The starting design is a 66-residue helical minibinder that rests its second and third helices against a DUF2203 family protein from Phycisphaerales. All structures and binding outcomes described here come from computation rather than experiment.

Target sequence: MATQNAALTLSRAPKAGKKYFTVTEANQALAYVRPVTRDLMDCYAHVVDIRRRIEKPDEFDSREHLEAEYETTMDRLSELVDELHLVGVELKDFERGLIDFPSVHDDREIYLCWQFKDDHVEAWHETDAGFAGRQNVAMLDDDQPREQAA

Starting design: MTAEEKRARARALFKLRKPGDRALQKEIARLVRESLRDGSFSEEEAQRYMRAMLNPDDEELLEALQ

Folding the sequences together gives this model.
Amino acid sequence: MATQNAALTLSRAPKAGKKYFTVTEANQALAYVRPVTRDLMDCYAHVVDIRRRIEKPDEFDSREHLEAEYETTMDRLSELVDELHLVGVELKDFERGLIDFPSVHDDREIYLCWQFKDDHVEAWHETDAGFAGRQNVAMLDDDQPREQAA
Amino acid sequence: MTAEEKRARARALFKLRKPGDRALQKEIARLVRESLRDGSFSEEEAQRYMRAMLNPDDEELLEALQ
């Protein structure tokens, strides 16, 4: 029993130097992460629109102008992704605005998961499960994920 | 711009920020990213600014930026 779990625990152990969020910290971070995610979703929708117009231009569209706008918009998108990475979170879905916050539960790495449409961070999933495997944070009731339990 | 001038500018921008000022947030993040890239900021300095952005009510972090 313990031997099997020790191997799994070591493979998902928290990494030194990496920022891990408690549920409280992740919810506090939404004051910054939410507006960044909004800009990112808007920017992505603009990219999709530019691609559509390059494929089916109207009489006022210029391919040269659309391609330049595409490059500018992609640069903006890259900057927004960088903002999220600088604070230690991971963007998983541009359309839904799906953000993963690294967290720790029982000495192993998990992800707290948030969608832009949600008011709060209320879900989590295993590192290899993704959005489809998300569960309510209440399922962590023995030890709610907080960085220091402090 | 020297490293000291970049720090002064970052502190000035940060003092002007308020909840929801996305344009100012973007300016701060851009300055931090560029200052990391050219070696003007250490990673520790950059983390202090970004953590203060995540925790706007943490007075200890805000004082550390002074």

On the binder's second helix, Arg22, Arg30 and Arg33 form salt bridges with an acidic patch comprising target Asp39, Glu79, Asp82 and Glu83. The third helix supplies nonpolar contacts, with Met50, Met53 and Leu54 lying against a surface that includes target Phe21, Tyr32, Leu86 and Val87. This design is the first baseline, the best design so far against which a variant is compared.

## Positions 14 and 16

The first variant changes phenylalanine 14 to valine and leucine 16 to glycine in the binder's first helix, where neither steadily touches the target. With both in place, the target is predicted to be engaged far better, and this variant becomes the baseline.

The new residues also lack steady contacts. Elsewhere, binder Lys26 gains a salt bridge to target Asp39, binder Leu36 meets target Leu86, and binder Arg33 moves its packing from target Asp82 to Glu79. The benefit is presumably indirect, perhaps through how the helices settle.

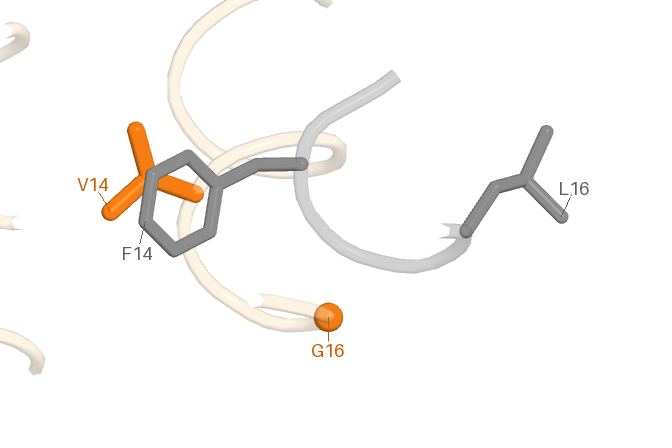
Binder Phe14 to valine and Leu16 to glycine, with old side chains gray and new ones orange; target residues, blue in close-ups, are too distant to appear. The close-ups each come from a single predicted structure, whose polar contacts are dashed; a bond that most other predictions lack is treated as absent in the text.

## Positions 50 and 53

In the third helix, methionine 50 changes to histidine and methionine 53 to leucine. The former lies against target Glu83 and Leu86, the latter against Tyr32. Bearing these replacements, the binder is predicted to bind far less strongly.

It adopts another pose, with His50 against target Tyr44, Val47 and Met74 and hydrogen-bonded to target Arg51, while Leu53 only grazes Met74. Flexible, nonpolar methionines may fit the original surface better.

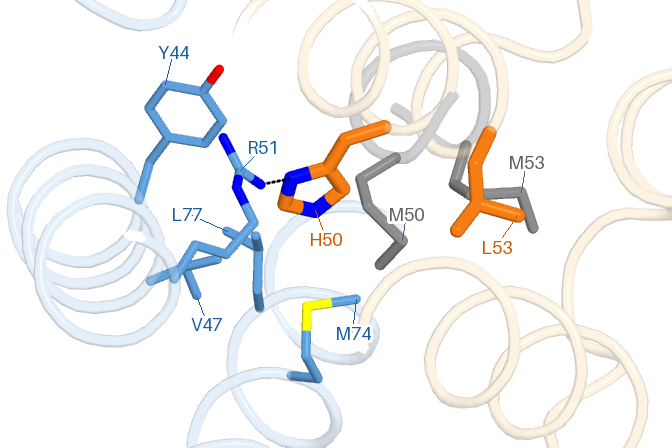
Binder Met50 to histidine and Met53 to leucine near target Tyr44, Arg51 and Met74, with the old binder overlaid on the new pose.

## Positions 25 and 50

Glutamine 25 to phenylalanine alters a second-helix contact with target Tyr32, and methionine 50 to tyrosine alters the contact with target Glu83 and Leu86. This variant probably binds far worse, according to the prediction.

No reliable pose emerges. One or both rings may be too bulky for the space between the proteins.

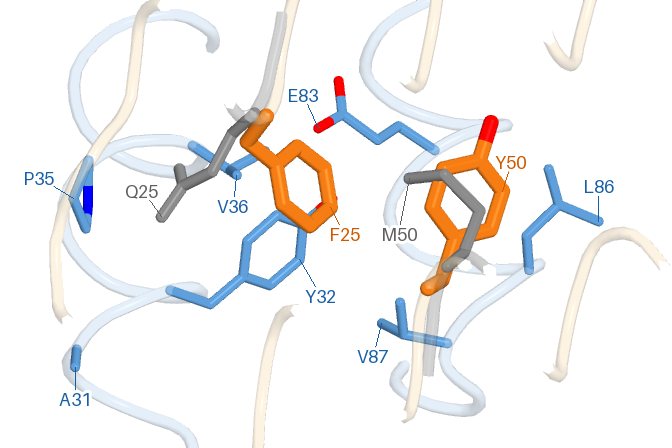
Binder Gln25 to phenylalanine and Met50 to tyrosine, overlaid on the baseline pose near target Tyr32, Glu83 and Leu86.

## Positions 20 and 51

Glycine 20 changes to tryptophan and arginine 51 to histidine. The loop glycine shares a backbone hydrogen bond with target Ala31; the third-helix arginine touches target Lys19 and Val87 and bonds to the Leu86 backbone. The resulting binder roughly matches the baseline in predicted binding and is not kept.

Trp20 and His51 only brush the target. Binder Gln25 gains a hydrogen bond to target Ala31 and binder Arg33 a salt bridge to target Asp82, while binder Lys26, Leu36 and Gln47 lose contacts. Gains and losses may cancel.

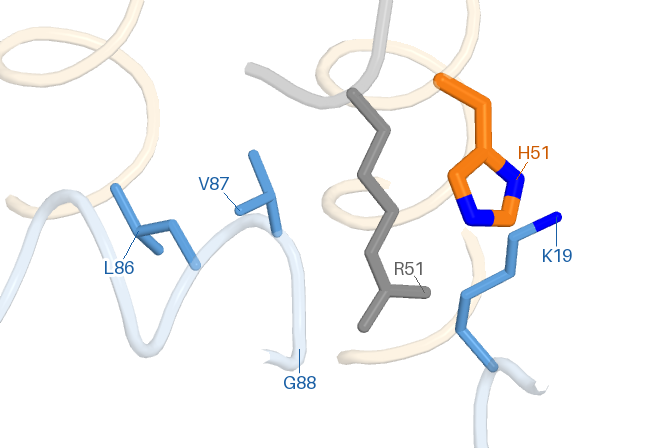
Binder Arg51 to histidine beside target Lys19, Leu86 and Val87.

## Positions 26 and 37

Lysine 26 to arginine and arginine 37 to tryptophan replace second-helix residues paired with target Asp39 and Glu79, respectively. Predicted binding after these replacements is far weaker.

In a different pose, Arg26 pairs with target Asp75, and Trp37 lies against target Ile54, Arg63 and Glu67. Disturbing the original charge pairs may loosen the hold on the acidic patch.

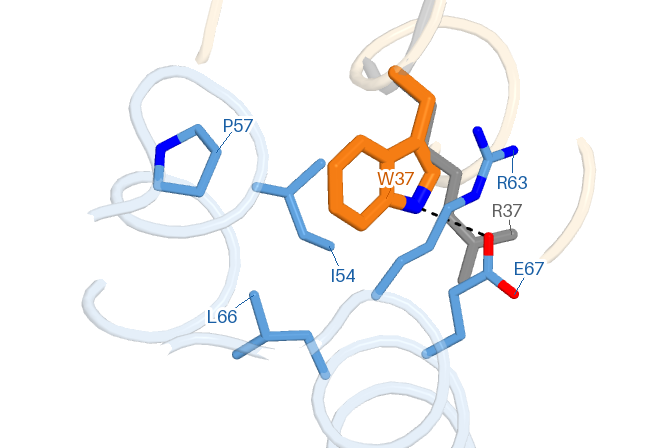
Binder Arg37 to tryptophan near target Ile54, Arg63 and Glu67, with the old binder overlaid on the new pose.

## Positions 22 and 43

Arginine 22 changes to asparagine and glutamate 43 to tyrosine. The arginine lies across target Pro35 and Val36 and bridges Asp39 and Glu83, whereas the third-helix glutamate scarcely reaches target Leu86. With these in place, the target is expected to be engaged far worse than by the baseline.

The binder cannot be placed with confidence. Short, neutral asparagine cannot make the salt bridges, a plausible cause, although the tyrosine may contribute.

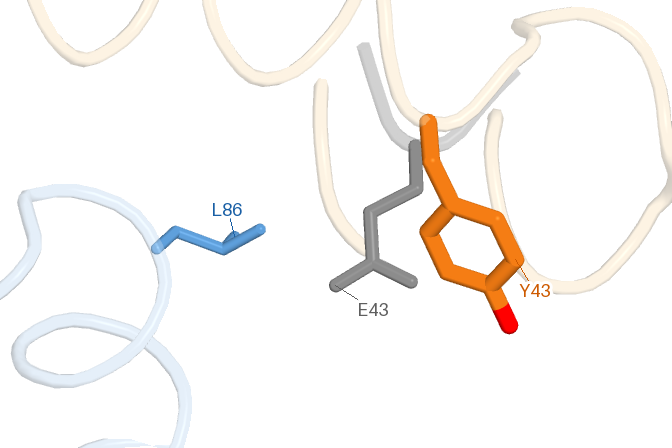
Binder Glu43 to tyrosine, overlaid on the baseline pose beside target Leu86.

## Positions 22 and 51

Arginine 22 to histidine alters the same double salt bridge, and arginine 51 to glycine removes the side chain beside target Lys19 and Val87. Bearing both, the binder is computed to bind far less strongly.

The pose shifts: His22 retains only target Pro35, and Gly51 has no steady partner. The lost salt bridges probably matter, and glycine may also destabilize the third helix.

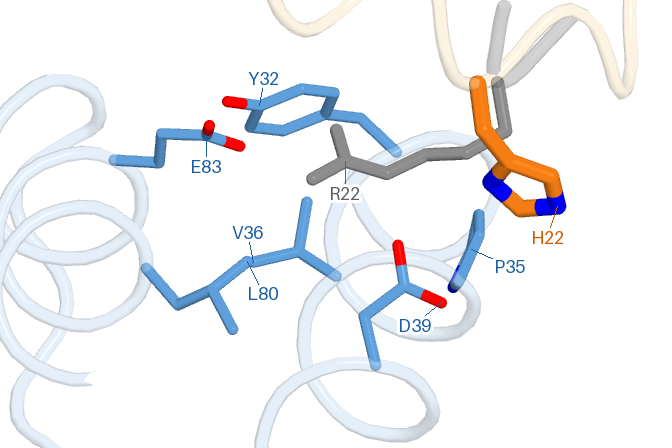
Binder Arg22 to histidine among target Pro35, Val36, Asp39 and Glu83.

## Positions 33 and 54

Arginine 33, paired with target Glu79, changes to aspartate. Leucine 54, nestled among target Phe21, Ala29, Tyr32 and Val87, changes to phenylalanine. As modelled, this variant probably binds far worse.

The binder relocates, with Asp33 paired to target Arg51 and Phe54 against target Leu77, Ser78, Val81 and Phe94. Charge repulsion at the acidic patch, crowding of the leucine's pocket, or both could explain the move.

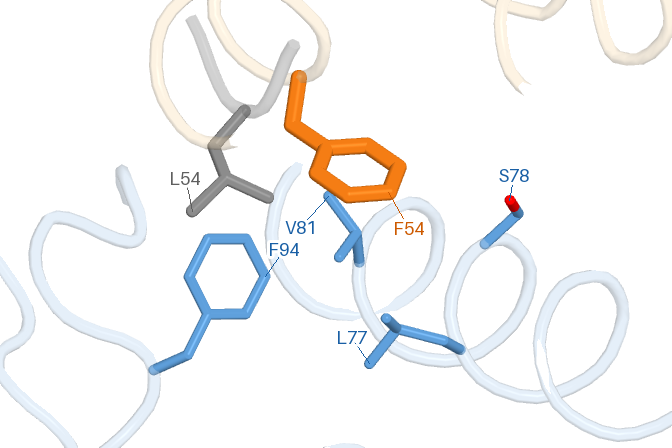
Binder Leu54 to phenylalanine near target Leu77, Val81 and Phe94, with the old binder overlaid on the new pose.

## Positions 22 and 33

Arginine 22 to methionine and arginine 33 to lysine replace partners of target Asp39, Glu83 and Glu79. The binder with this pair is predicted to underperform the baseline by a wide margin.

Its placement is uncertain. Methionine offers length without charge, and lysine offers charge with fewer hydrogen bonds, so neither may fully substitute for arginine.

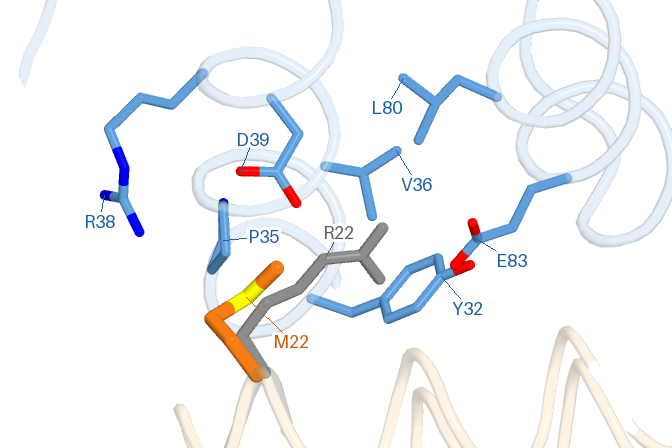
Binder Arg22 to methionine, overlaid on the baseline pose near target Pro35, Asp39 and Glu83.

## Positions 19 and 20

In the binder's loop, proline 19 changes to valine and glycine 20 to histidine. The proline grazes target Ala31, to which the glycine is hydrogen-bonded. Computed binding afterwards is about the same, and the baseline stands.

Val19 has no steady contact, and His20 rests against target Ala31 without the hydrogen bond. Binder Lys26, Leu36 and Gln47 again lose contacts, while binder Arg33 gains one with target Asp82. The loop appears to have room for larger residues.

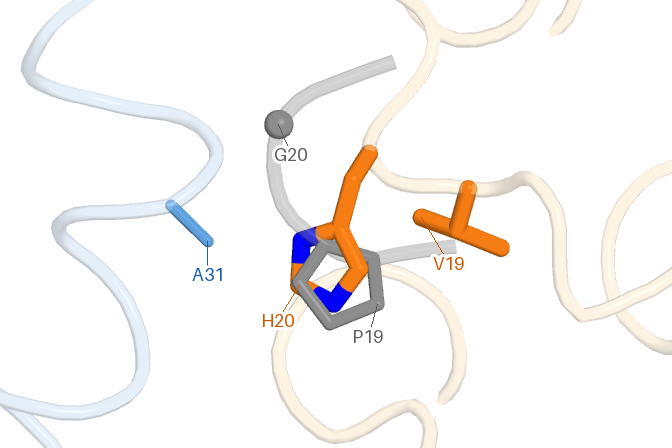
Binder Pro19 to valine and Gly20 to histidine beside target Ala31.

## Positions 12 and 52

Alanine 12 to glutamate and alanine 52 to valine affect the first and third helices, at sites without steady target contact. With these in place, the target is predicted to be engaged far better than by the baseline, and both are carried forward.

Neither new residue steadily touches the target, so the contacts do not explain the gain, and neither replacement can be credited alone.

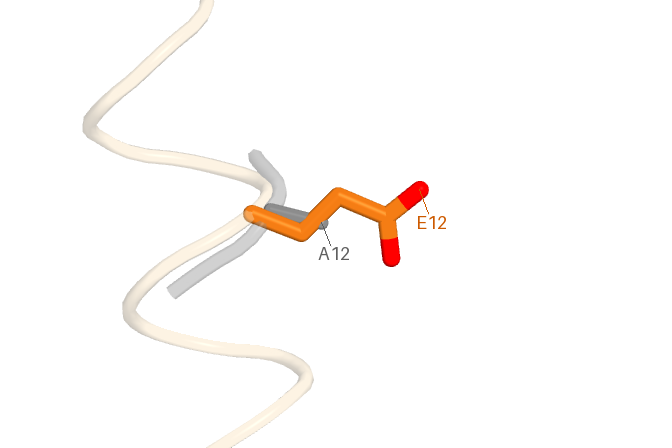
Binder Ala12 to glutamate, with no target residue near enough to draw.

## Positions 25 and 29

In the second helix, glutamine 25 changes to leucine and alanine 29 to valine. The glutamine touches target Tyr32 and now bonds to the Ala31 backbone; the alanine sits against target Glu83. Bearing these replacements, the binder is expected to bind far less strongly than the new baseline.

No dependable arrangement is found. Leucine's side chain cannot supply the hydrogen bond, and branched valine may crowd a close approach.

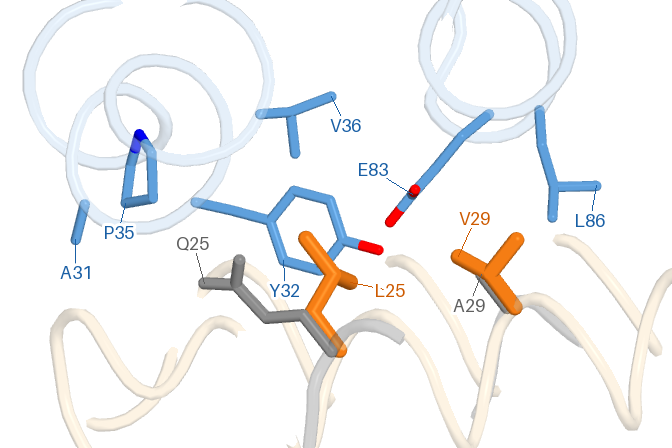
Binder Gln25 to leucine and Ala29 to valine, overlaid on the baseline pose near target Ala31, Tyr32 and Glu83.

## Positions 25 and 54

Glutamine 25 to arginine and leucine 54 to arginine replace two neighbours of target Tyr32. By the prediction, this variant probably binds far worse.

The pose changes, pairing Arg25 with target Glu79 and Arg54 with target Asp39 and Glu83, close to the target's like-charged Arg76. The added charges seem drawn to the acidic patch at the expense of the nonpolar pocket.

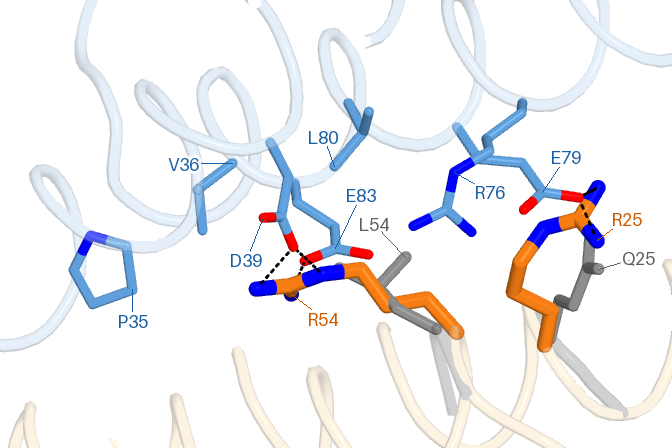
Binder Gln25 and Leu54 to arginine near target Asp39, Glu79 and Glu83, with the old binder overlaid on the new pose.

## Positions 29 and 54

Binder alanine 29, against target Glu83, changes to leucine, and leucine 54, in the pocket beside target Phe21, changes to glutamate. The binder with both falls far short of the baseline in predicted binding.

The model settles on no trustworthy pose. Burying a carboxylate among nonpolar residues is probably costly, and Leu29 may be too large.

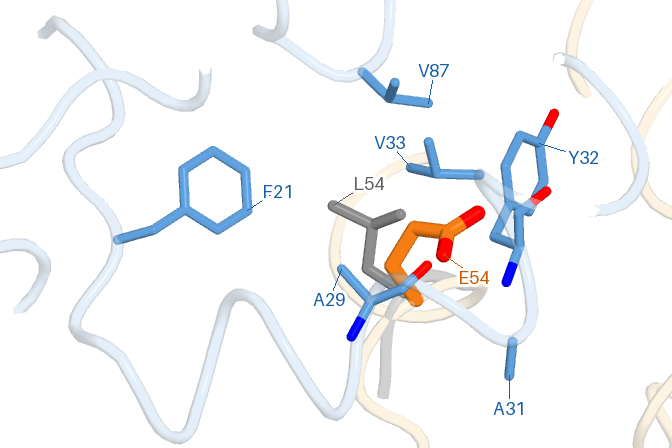
Binder Leu54 to glutamate, overlaid on the baseline pose near target Phe21, Tyr32 and Val87.

## Positions 51 and 54

The pocket replacement, leucine 54 to glutamate, now accompanies arginine 51 to lysine, at a site without steady target contact in this baseline. Modelled binding after these replacements is far weaker.

Again the pose is unresolved. Because the lysine is a conservative change, the glutamate shared with the preceding variant is the likelier cause.

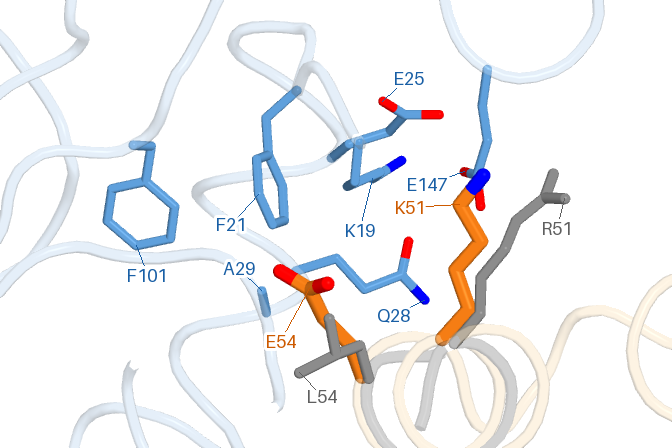
Binder Arg51 to lysine and Leu54 to glutamate, overlaid on the baseline pose near target Lys19, Phe21 and Ala29.

## Positions 22 and 47

Arginine 22, bridging target Asp39 and Glu83, changes to lysine, as does third-helix glutamine 47, which skims target Gly17. With both lysines in place, the target is predicted to be engaged far worse than by the baseline.

The pose shifts, leaving Lys22 without steady contact and Lys47 against target Leu86. Binder Arg33 pairs with target Glu83, but binder Gly20 and Lys26 lose their polar contacts. Positive charge alone may be insufficient at position 22.

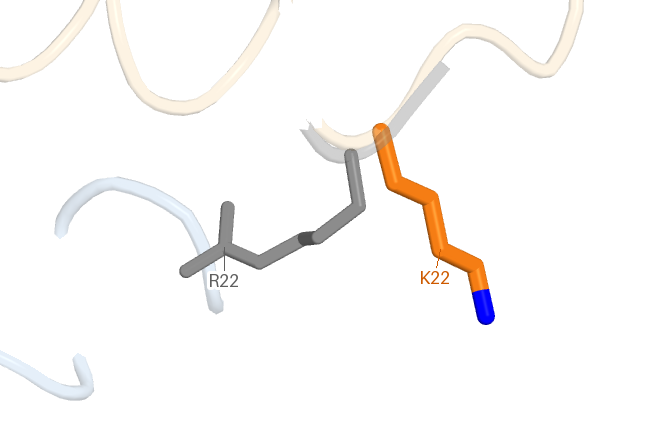
Binder Arg22 to lysine, with the old binder overlaid on the new pose and no target residue near enough to draw.

## The resulting design

The best design overall carries phenylalanine 14 to valine, leucine 16 to glycine, alanine 12 to glutamate and alanine 52 to valine, and is predicted to bind far better than the start.

Final design: MTAEEKRARARELVKGRKPGDRALQKEIARLVRESLRDGSFSEEEAQRYMRVMLNPDDEELLEALQ

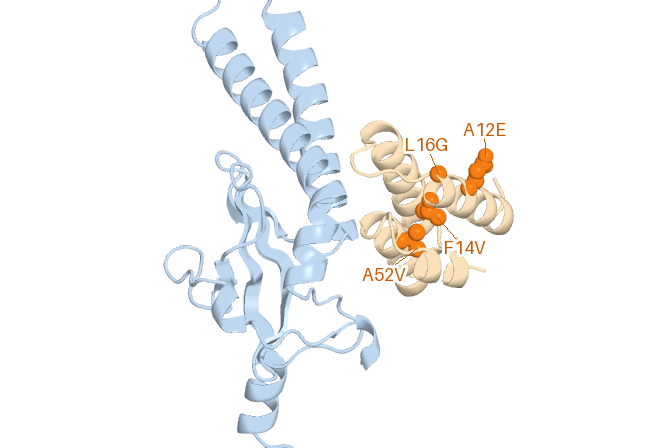
The final complex, with the target pale blue, the binder pale orange and side chains that differ from the start as orange spheres.

The predictions favor a binder that engages both the acidic patch and the adjoining nonpolar surface, although paired replacements make each positional preference an inference. At the patch, they favor arginine at binder position 22, whose broad charged group reaches target Asp39 and Glu83, supported by Lys26. Nearby, they favor glutamine at 25 to hydrogen-bond to the target backbone and a small residue at 29.

On the nonpolar surface, they favor leucine at binder position 54 among target Phe21, Ala29, Tyr32 and Val87, flanked by flexible methionines at 50 and 53, with binder Leu36 against target Leu86. Binder positions 19, 20 and 51 tolerate some variation, and the predicted gains come from sites without steady target contact. The changes to avoid are replacing Arg22, even with lysine, removing positive charge from the second helix, adding bulk at 25 or 29, and placing a charge or an aromatic ring at 54.